The target was a bacterial cupin domain-containing protein.

Target sequence: MTITVQHSYFEDDQQALDEIESDGFHGSKFEAPPSAGTPIHWHDVSMHIYITSGMFRFQDPATGEIHECVAGTRFDIPERTLHIEEEHNGYTGVAGMSKAEVPQPFVRLPEELDA

Starting binder sequence: MTEEELRELFLGFMIMGYPTDEVVAASYEDARARGGDTLMEDLERVMEALAAEASEGNAEFYEEMYERLLAADLEDRARRR

Co-folded model of the target and the binder:
């Protein structure tokens, strides 16, 4: 499974929420507070993230690519897929989760991958 | 801050995973600047609503985030003495 990024993909929150529902995912708006970033990790849930304001950068270690996501960007991170989140000053978006209840702990370390 | 904004903030914490104390402190500072004198009361009310709607695991997450924000608020008040 691979990370995909589509820039200038959508224009408003309702489009994002509608697409998430159409995909059979559970959508919610969110506000990410400023962060120093998150080292390499994975989640036990697939995510379709739509950025509505601010900027979020993340790295895909499988490809070596760095993605700068701004308003209008959609990115998909499949479950159990490693990524690295960079420092940011906050951003907002719409998150689609493949599960209604977000798995806890949400941030999982590479050594915990059993597959 | 409105109830919707505070709900979005709590979801933001969940999407970040388990935020570090530094992230929580920075989030508190930002919320304090945007909220009024009722910020902590509003946070508690929204946390309780989210926890009542959630599964046990997610409810515990929201409750913990509120407690960490409260701790940041108490520490901030102590620094202003």
């Amino acid at each position: 499974m691979t990370i995909t990024v589509q820039h200038s993909y959508f224009e408003d929150d309702q489009q994002a929420l509608d697409e998430i529902e159409s995909d059979g995912f559970h959508g919610s708006k969110f506000e990410a507070p400023p962060s120093a970033g998150t080292p390499i990790h994975w989640h036990d849930v697939s995510m379709h993230i739509y950025i509505t304001s601010g900027m979020f950068r993340f790295q895909d270690p499988a490809t070596g690519e760095i993605h700068e996501c701004v308003a209008g960007t959609r990115f998909d991170i499949p479950e159990r897929t490693l990524h690295i989140e960079e420092e940011h000053n906050g951003y907002t978006g719409v998150a689609g989760m493949s599960k209604a209840e977000v798995p806890q702990p949400f941030v999982r370390l590479p050594e915990e991958l059993d597959a | 801050m409105t109830e919707e904004e505070l709900r979005e903030l709590f979801l933001g914490f969940m999407i970040m995973g388990y935020p570090t104390d530094e992230v929580v402190a920075a989030s508190y500072e930002d919320a304090r600047a945007r909220g009024g004198d009722t910020l902590m009361e509003d946070l508690e009310r929204v946390m309780e609503a989210l926890a009542a709607e959630a599964s046990e695991g997610n409810a515990e997450f929201y409750e913990e985030m509120y407690e960490r924000l409260l701790a940041a608020d108490l520490e901030d008040r102590a620094r202003r003495r």

All structures and binding outcomes here are computed predictions, not measurements.

Trial 1 made two mutations in the starting binder, I15S in helix 1 and F61W in helix 4. I15 had rested against the target's F30 and M97, while F61 had only grazed target Q104. Per the model, the pair probably impaired recognition of the target severely, and it was dropped. The variant could not be placed reliably on the target. Serine may have been too small and polar to cover those hydrophobic strand residues, but its effect could not be separated from that of the tryptophan.

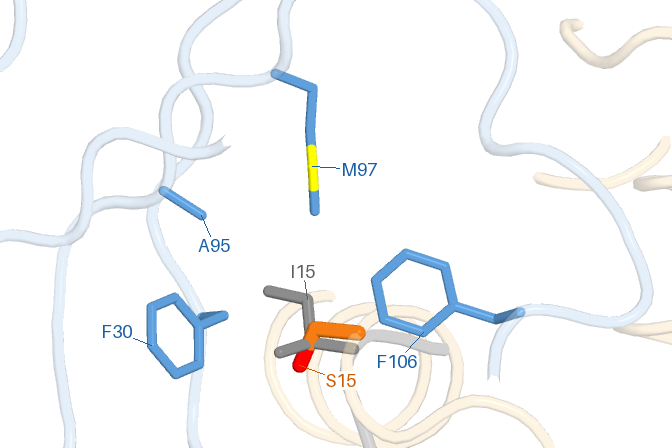
I15S laid onto the parent's pose, with the old side chain in gray, the new one in orange, and target F30, A95, M97 and F106 in blue. Only one of the repeated predictions is pictured each time, with dashes for its possible hydrogen bonds; the text goes by what most predictions agree on, which may be fewer bonds.

Trial 2 made I15L alone, replacing the same isoleucine that lay against target F30 and M97. With this mutation, the binder was predicted to grip the target far better, and the variant became the parent sequence. Leucine kept both contacts and also reached F106 in a target loop. Elsewhere, binder S55 traded its packing against target E101 for a backbone hydrogen bond. Leucine is the same size as isoleucine but branches one carbon farther from the backbone, a shape that probably fitted this hydrophobic patch better.

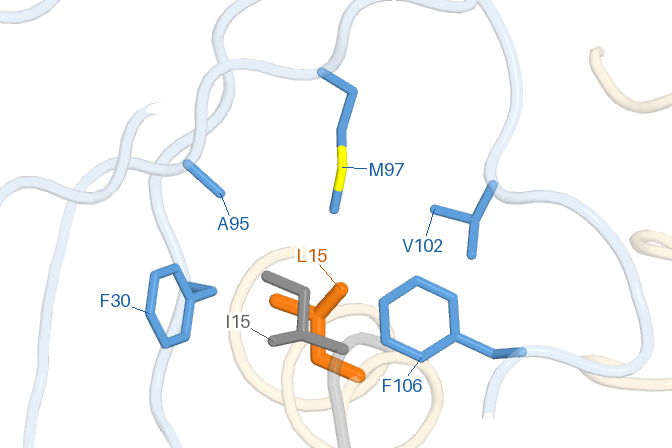
I15L beside target F30, A95, M97, V102 and F106.

Trial 3 looked at M14H and L15I, neighbors in helix 1. M14 had touched target V102, and L15 had touched target F30, M97 and F106. The predicted call was greatly reduced binding, and neither mutation was kept. No dependable bound arrangement emerged. Undoing the previous trial's gain probably contributed, which left the cost of a polar histidine beside the target's valine uncertain.

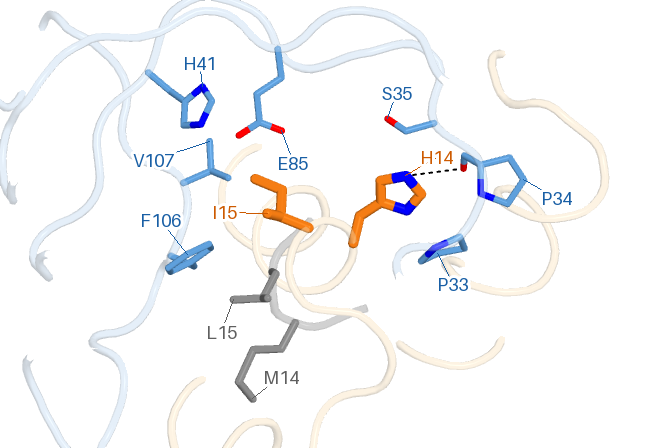
M14H and L15I, shown with target P33, P34, S35, F106 and V107.

Trial 4 combined E53R in helix 3 with N58Y in helix 4. E53 had made only glancing contact with target E101, whereas N58 had hydrogen-bonded to target E101, Q104 and the backbone of V102. According to the prediction, the pair made the binder far worse at holding the target, so the parent sequence stood. The model found no convincing way to seat the variant. A bulky tyrosine was unlikely to reproduce asparagine's short-range bonds to this loop, though the charge reversal may also have mattered.

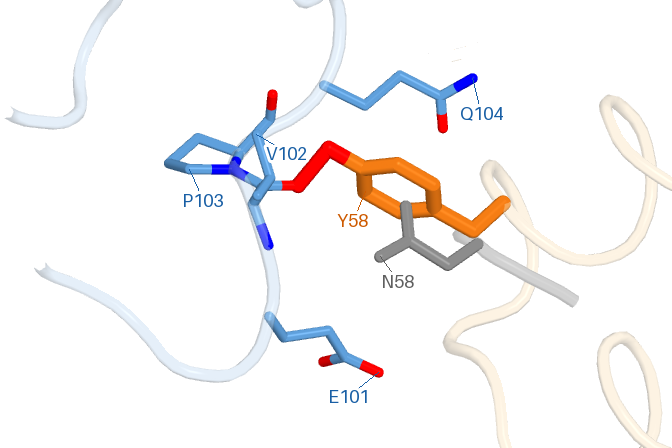
N58Y with target E101, V102, P103 and Q104.

Trial 5 removed two negative charges from the binder through E4F in helix 1 and D30N in helix 2. E4 had formed a salt bridge with target K29, and D30 had sat near the like charge of target E31. Predicted affinity for the variant went down sharply, and it was set aside. Its position on the target was too uncertain to read contacts from. Losing the salt bridge may have outweighed any relief of repulsion, although neither mutation was tested alone.

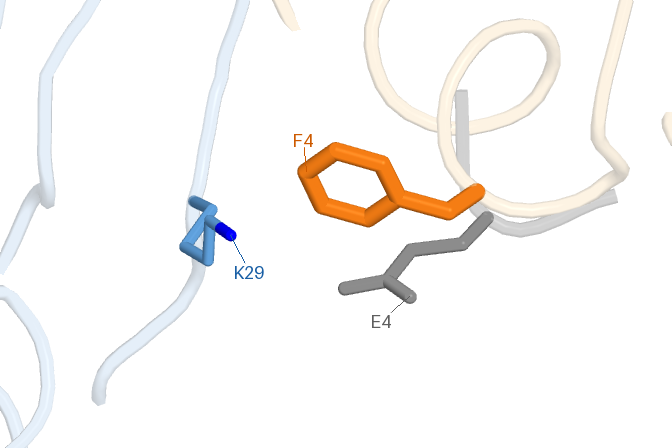
E4F laid onto the parent's pose, next to target K29.

Trial 6 made V23L in helix 2, where the valine had leaned on P33 in a target loop. The computed call was far worse, and valine stayed in the parent sequence. Leucine still touched target P33, and no contacts were gained or lost elsewhere, so the contacts did not explain why one extra carbon cost so much.

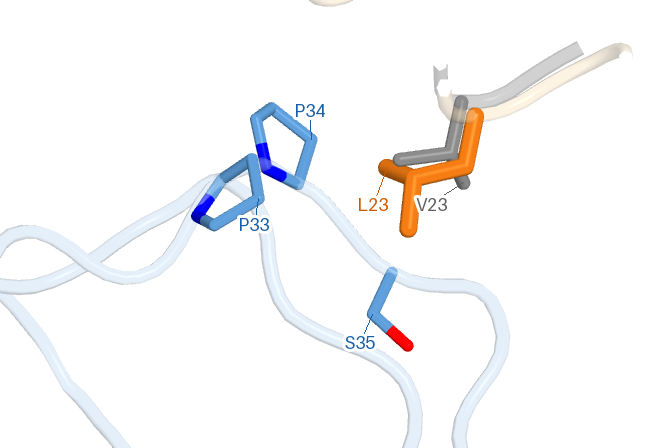
V23L beside target P33, P34 and S35.

Trial 7 paired L11Y in helix 1 with N58F in helix 4. L11 had lain against target S28 and F30, and N58 had supplied hydrogen bonds to target E101, V102 and Q104. Per the model, these mutations probably did heavy damage to recognition of the target, and both were discarded. The binder adopted a different pose, in which Y11 touched target A32 and hydrogen-bonded to target Y91, while F58 met target F30 and E31. Phenylalanine's side chain cannot make asparagine's hydrogen bonds, and tyrosine is larger than leucine, so either could have unsettled the original arrangement.

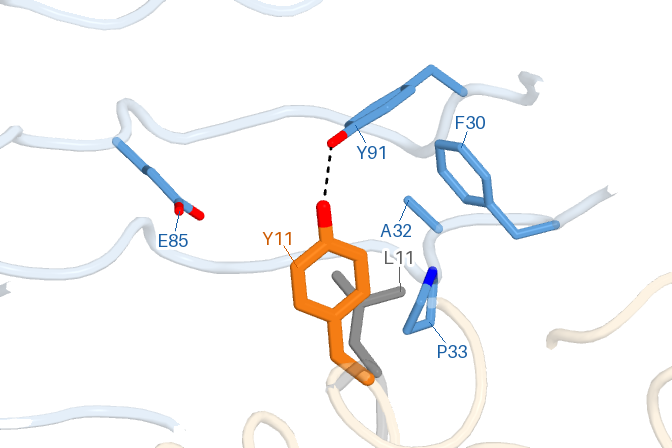
L11Y with target F30, A32, P33 and Y91, the parent binder laid onto the variant's pose.

Trial 8 changed two positions in helix 2 with V23E and D30M. V23 had touched target P33, and D30 had placed its negative charge close to target E31. With both mutations, the binder was expected to grip the target better, and they entered the parent sequence. E23 lay against target S35 and hydrogen-bonded both to it and to the backbone of target A36. M30 settled against target E31 and P33, as did binder L9. The gain could have come from the new polar bonds to the loop, from replacing a repulsion with packing, or from both.

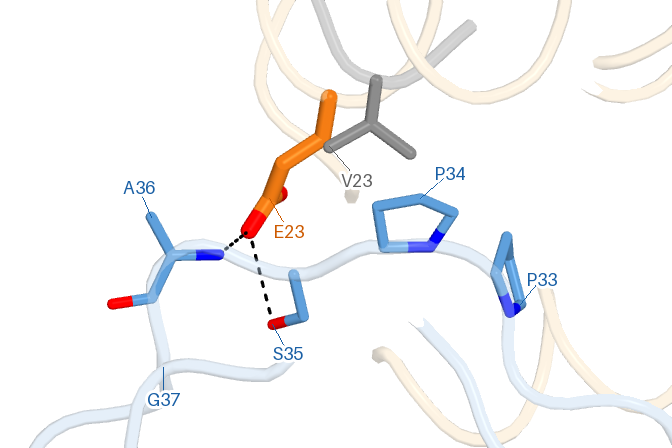
V23E alongside the target loop from P33 to G37.

Trial 9 made L15M in helix 1 and A51V in helix 3. In the updated parent sequence, L15 had contacted target F30 and F106, while A51 had no consistent partner on the target. The prediction was essentially unchanged binding, so the parent sequence was retained. M15 reached target F30, A95, M97 and F106, V51 still made no lasting contact, and binder M30 lost its contact with target P33. Flexible, hydrophobic methionine seemed a workable substitute for leucine, though its wider reach brought no net benefit in this pair.

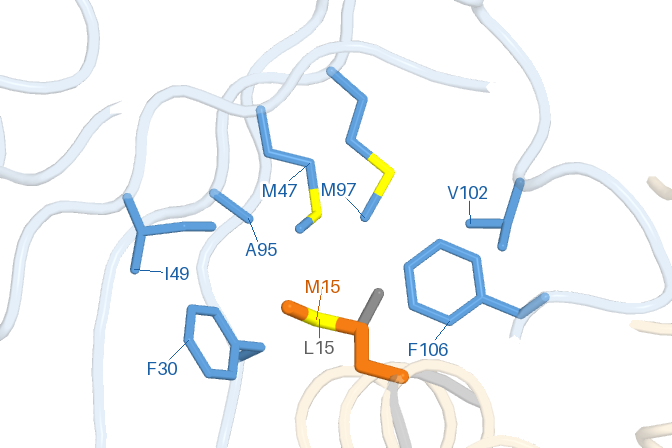
L15M among target F30, M47, I49, A95, M97, V102 and F106.

Trial 10 tested L15I by itself, replacing the helix 1 leucine that spanned target F30 and F106. According to the prediction, this made the binder worse at holding the target, and leucine was kept. Isoleucine touched target F30 and M97 but missed F106, and binder L9 lost contact with target E31. Both leucine and methionine had reached target F106, which suggested that this ring mattered more than target M97.

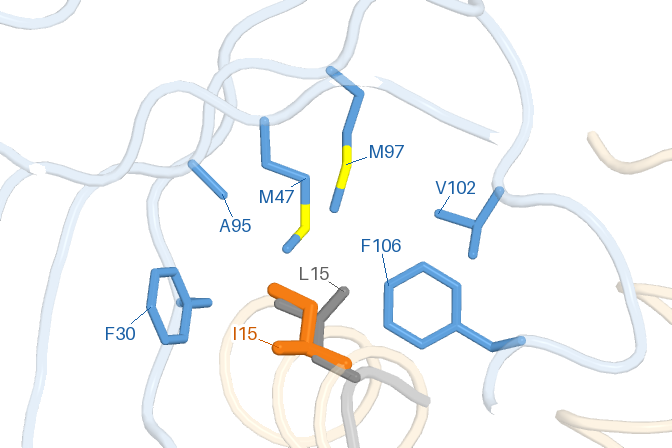
L15I with target F30, A95, M97 and F106.

Trial 11 placed E4Y and M16L in helix 1. E4 had paired with the positive charge of target K29, and M16 had lain along target P33 and S35. Predicted affinity fell steeply, and the parent sequence was unchanged. Y4 found no stable contact, while L16 kept both of methionine's partners. Binder E8 now sat near the like charge of target E31, binder L9 lost that same residue, and binder L15 gained target M97. Poorer electrostatics offered a plausible reason, consistent with trial 5, but a poorer fit of the branched leucine could not be excluded.

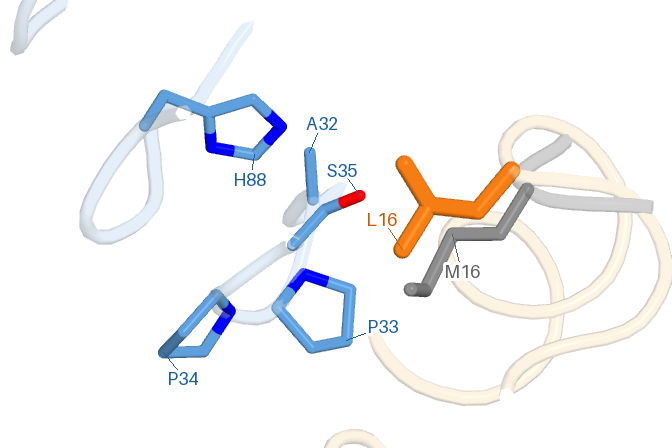
M16L near target A32, P33, P34, S35 and H88.

Trial 12 made M14Q in helix 1, where methionine had rested on target V102. The predicted call was no real difference, and the parent sequence kept methionine. Glutamine touched target V102 as well, although binder L9 lost its contact with target E31. The two side chains are similar in length, so this position apparently tolerated a polar tip on a chain that could still lie against the valine.

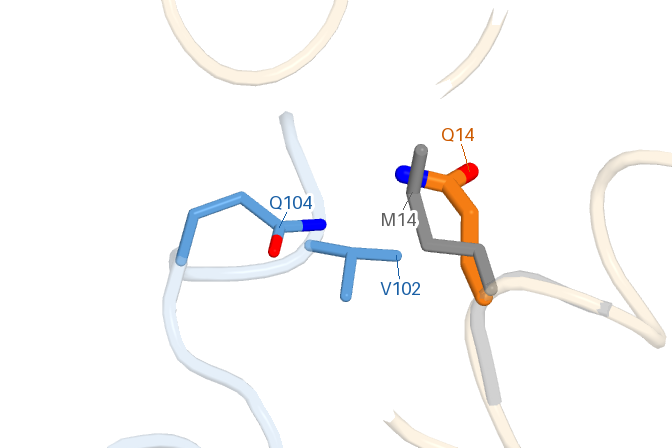
M14Q beside target V102 and Q104.

Trial 13 combined M14A in helix 1 with M30F in helix 2. M14 had contacted target V102, and M30 had covered target E31 and P33. Per the model, recognition of the target was probably much impaired, and the variant was dropped. A14 still touched target V102, but the binder's new phenylalanine met only target E31, and binder L9 lost its contact there. A rigid ring may have followed this surface less well than methionine, and alanine offered less area for packing. Either could have caused the loss.

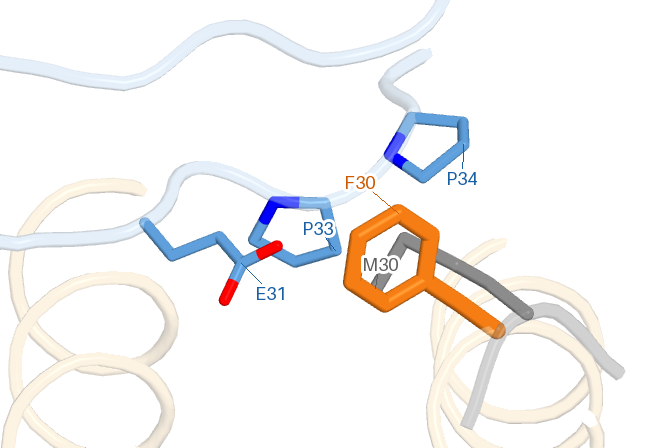
Binder mutation M30F with target E31, P33 and P34.

Trial 14 introduced G12R in helix 1 and S27I in helix 2. G12 had skimmed the target from F30 to P33, and S27 had brushed target P33 and P34. With these mutations, the binder's modeled grip was far worse, and neither was carried forward. The prediction gave no trustworthy complex. Both small residues sat where the helices approached the target, so larger side chains at either position may have lacked room.

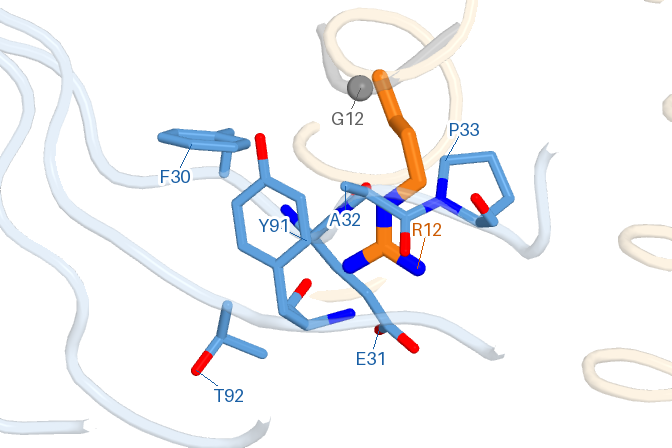
G12R laid onto the parent's pose, with target F30 to P33, Y91 and T92.

Trial 15 made E8M and M16F in helix 1. E8 had lain against target K29 and F30, with a salt bridge to the lysine and a backbone-to-backbone hydrogen bond to target E31. M16 had touched target P33 and S35. Binding was predicted to be greatly reduced, so the parent sequence stood. M8 kept the packing and backbone bond and added contacts with target E31 and T92, but had no charge for the salt bridge. F16 left target S35 and touched target F30, A32, P33 and Y91. Binder L15 gained target M97, while binder L9 lost target E31 and P33, and binder M30 also lost that proline. The missing charge pair or the disturbed packing around the proline probably outweighed the added contacts.

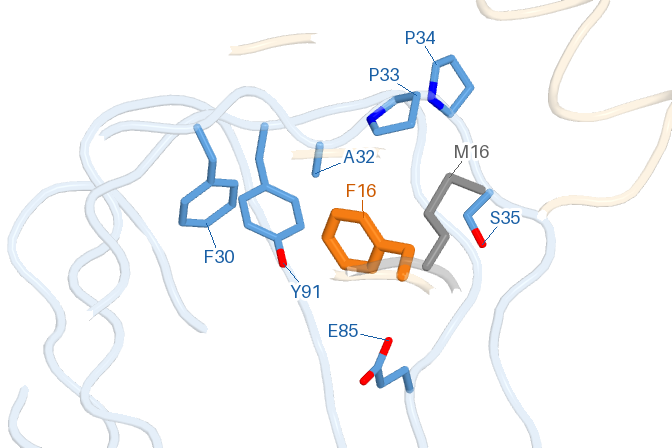
M16F with target F30, A32, P33, S35 and Y91.

Trial 16 made S27F in helix 2, at the serine that had lightly touched target P33 and P34. According to the prediction, the binder became worse at holding the target, and serine was retained. The ring pressed against target P33, while binder L9 and F13 lost that proline and binder M14 lost target V102. Binder L15 picked up target V102, and binder N58 gained packing against target E101. The large side chain seemed to win its contact by displacing others and shifting the interface.

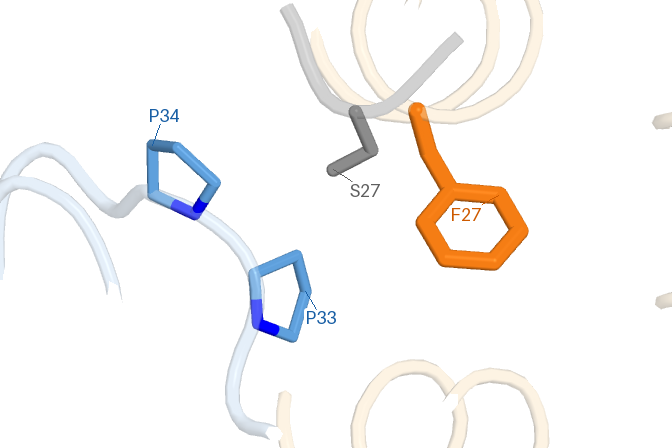
S27F beside target P33 and P34.

Trial 17 paired F13L in helix 1 with L74R in helix 4. F13 had rested on target P33, and L74 had made no persistent contact with the target. Predicted affinity went up, and the variant became the parent sequence. L13 only grazed target P33, and R74 found no steady partner. Binder L9 lost target E31 and P33, and binder E23 lost its bond to the backbone of target A36. These contacts did not account for the gain, and neither mutation could be credited alone.

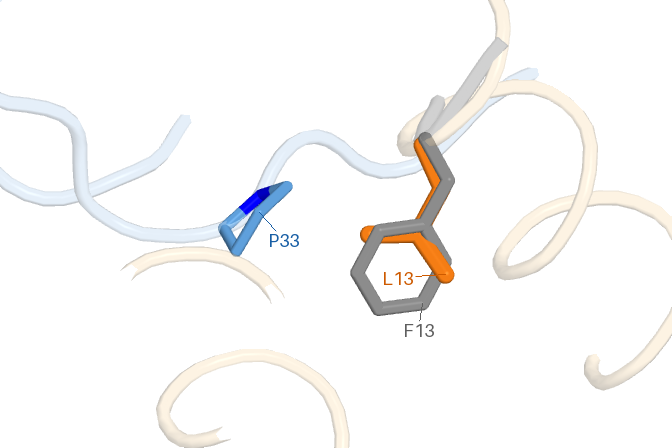
F13L next to target P33.

The best design overall came from trial 17 and carried F13L, I15L, V23E, D30M and L74R. It was predicted to bind far better than the starting binder, and its interface was modeled with confidence.

Final binder sequence: MTEEELRELFLGLMLMGYPTDEEVAASYEMARARGGDTLMEDLERVMEALAAEASEGNAEFYEEMYERLLAADREDRARRR

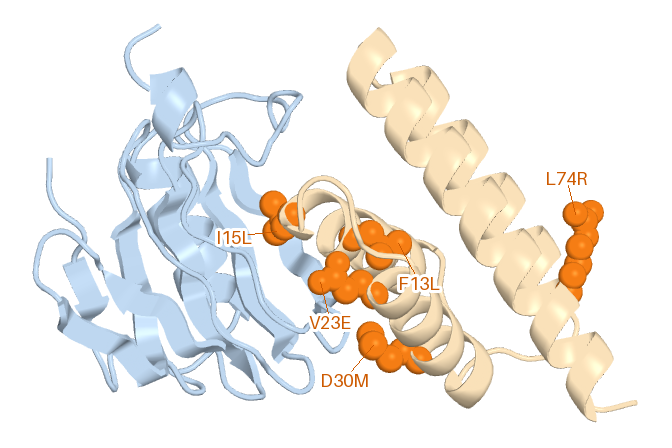
The final complex, with the target in pale blue, the binder in pale orange, and side chains that differ from the start as orange spheres.

Taken together, the predictions favored a binder whose helix 1 covered the target's hydrophobic patch, with L11 on target S28 and F30 and with L15 reaching target F30 and F106. Position 15 gave the clearest lesson: leucine outranked isoleucine in both directions, and methionine appeared acceptable. Position 14 accepted methionine or glutamine against target V102. Along the target stretch from E31 to S35, the favored design used flexible methionines at binder positions 16 and 30, a hydrogen-bonding glutamate at 23, and small residues at 12, 26 and 27.

The predictions also favored keeping the binder's polar partners: glutamates at 4 and 8 toward target K29, R34 opposite target E31, and S55 and N58 bonded to the target loop from E101 to Q104. Support for these came from paired mutations or from modeled contacts alone. The clearest things to avoid in the binder were isoleucine at 15, leucine at 23 and phenylalanine at 27. With less certainty, the paired mutations argued against aromatic rings at 4, 11, 16, 30 and 58, against losing the charge at 8, and against arginine at 12 or serine at 15.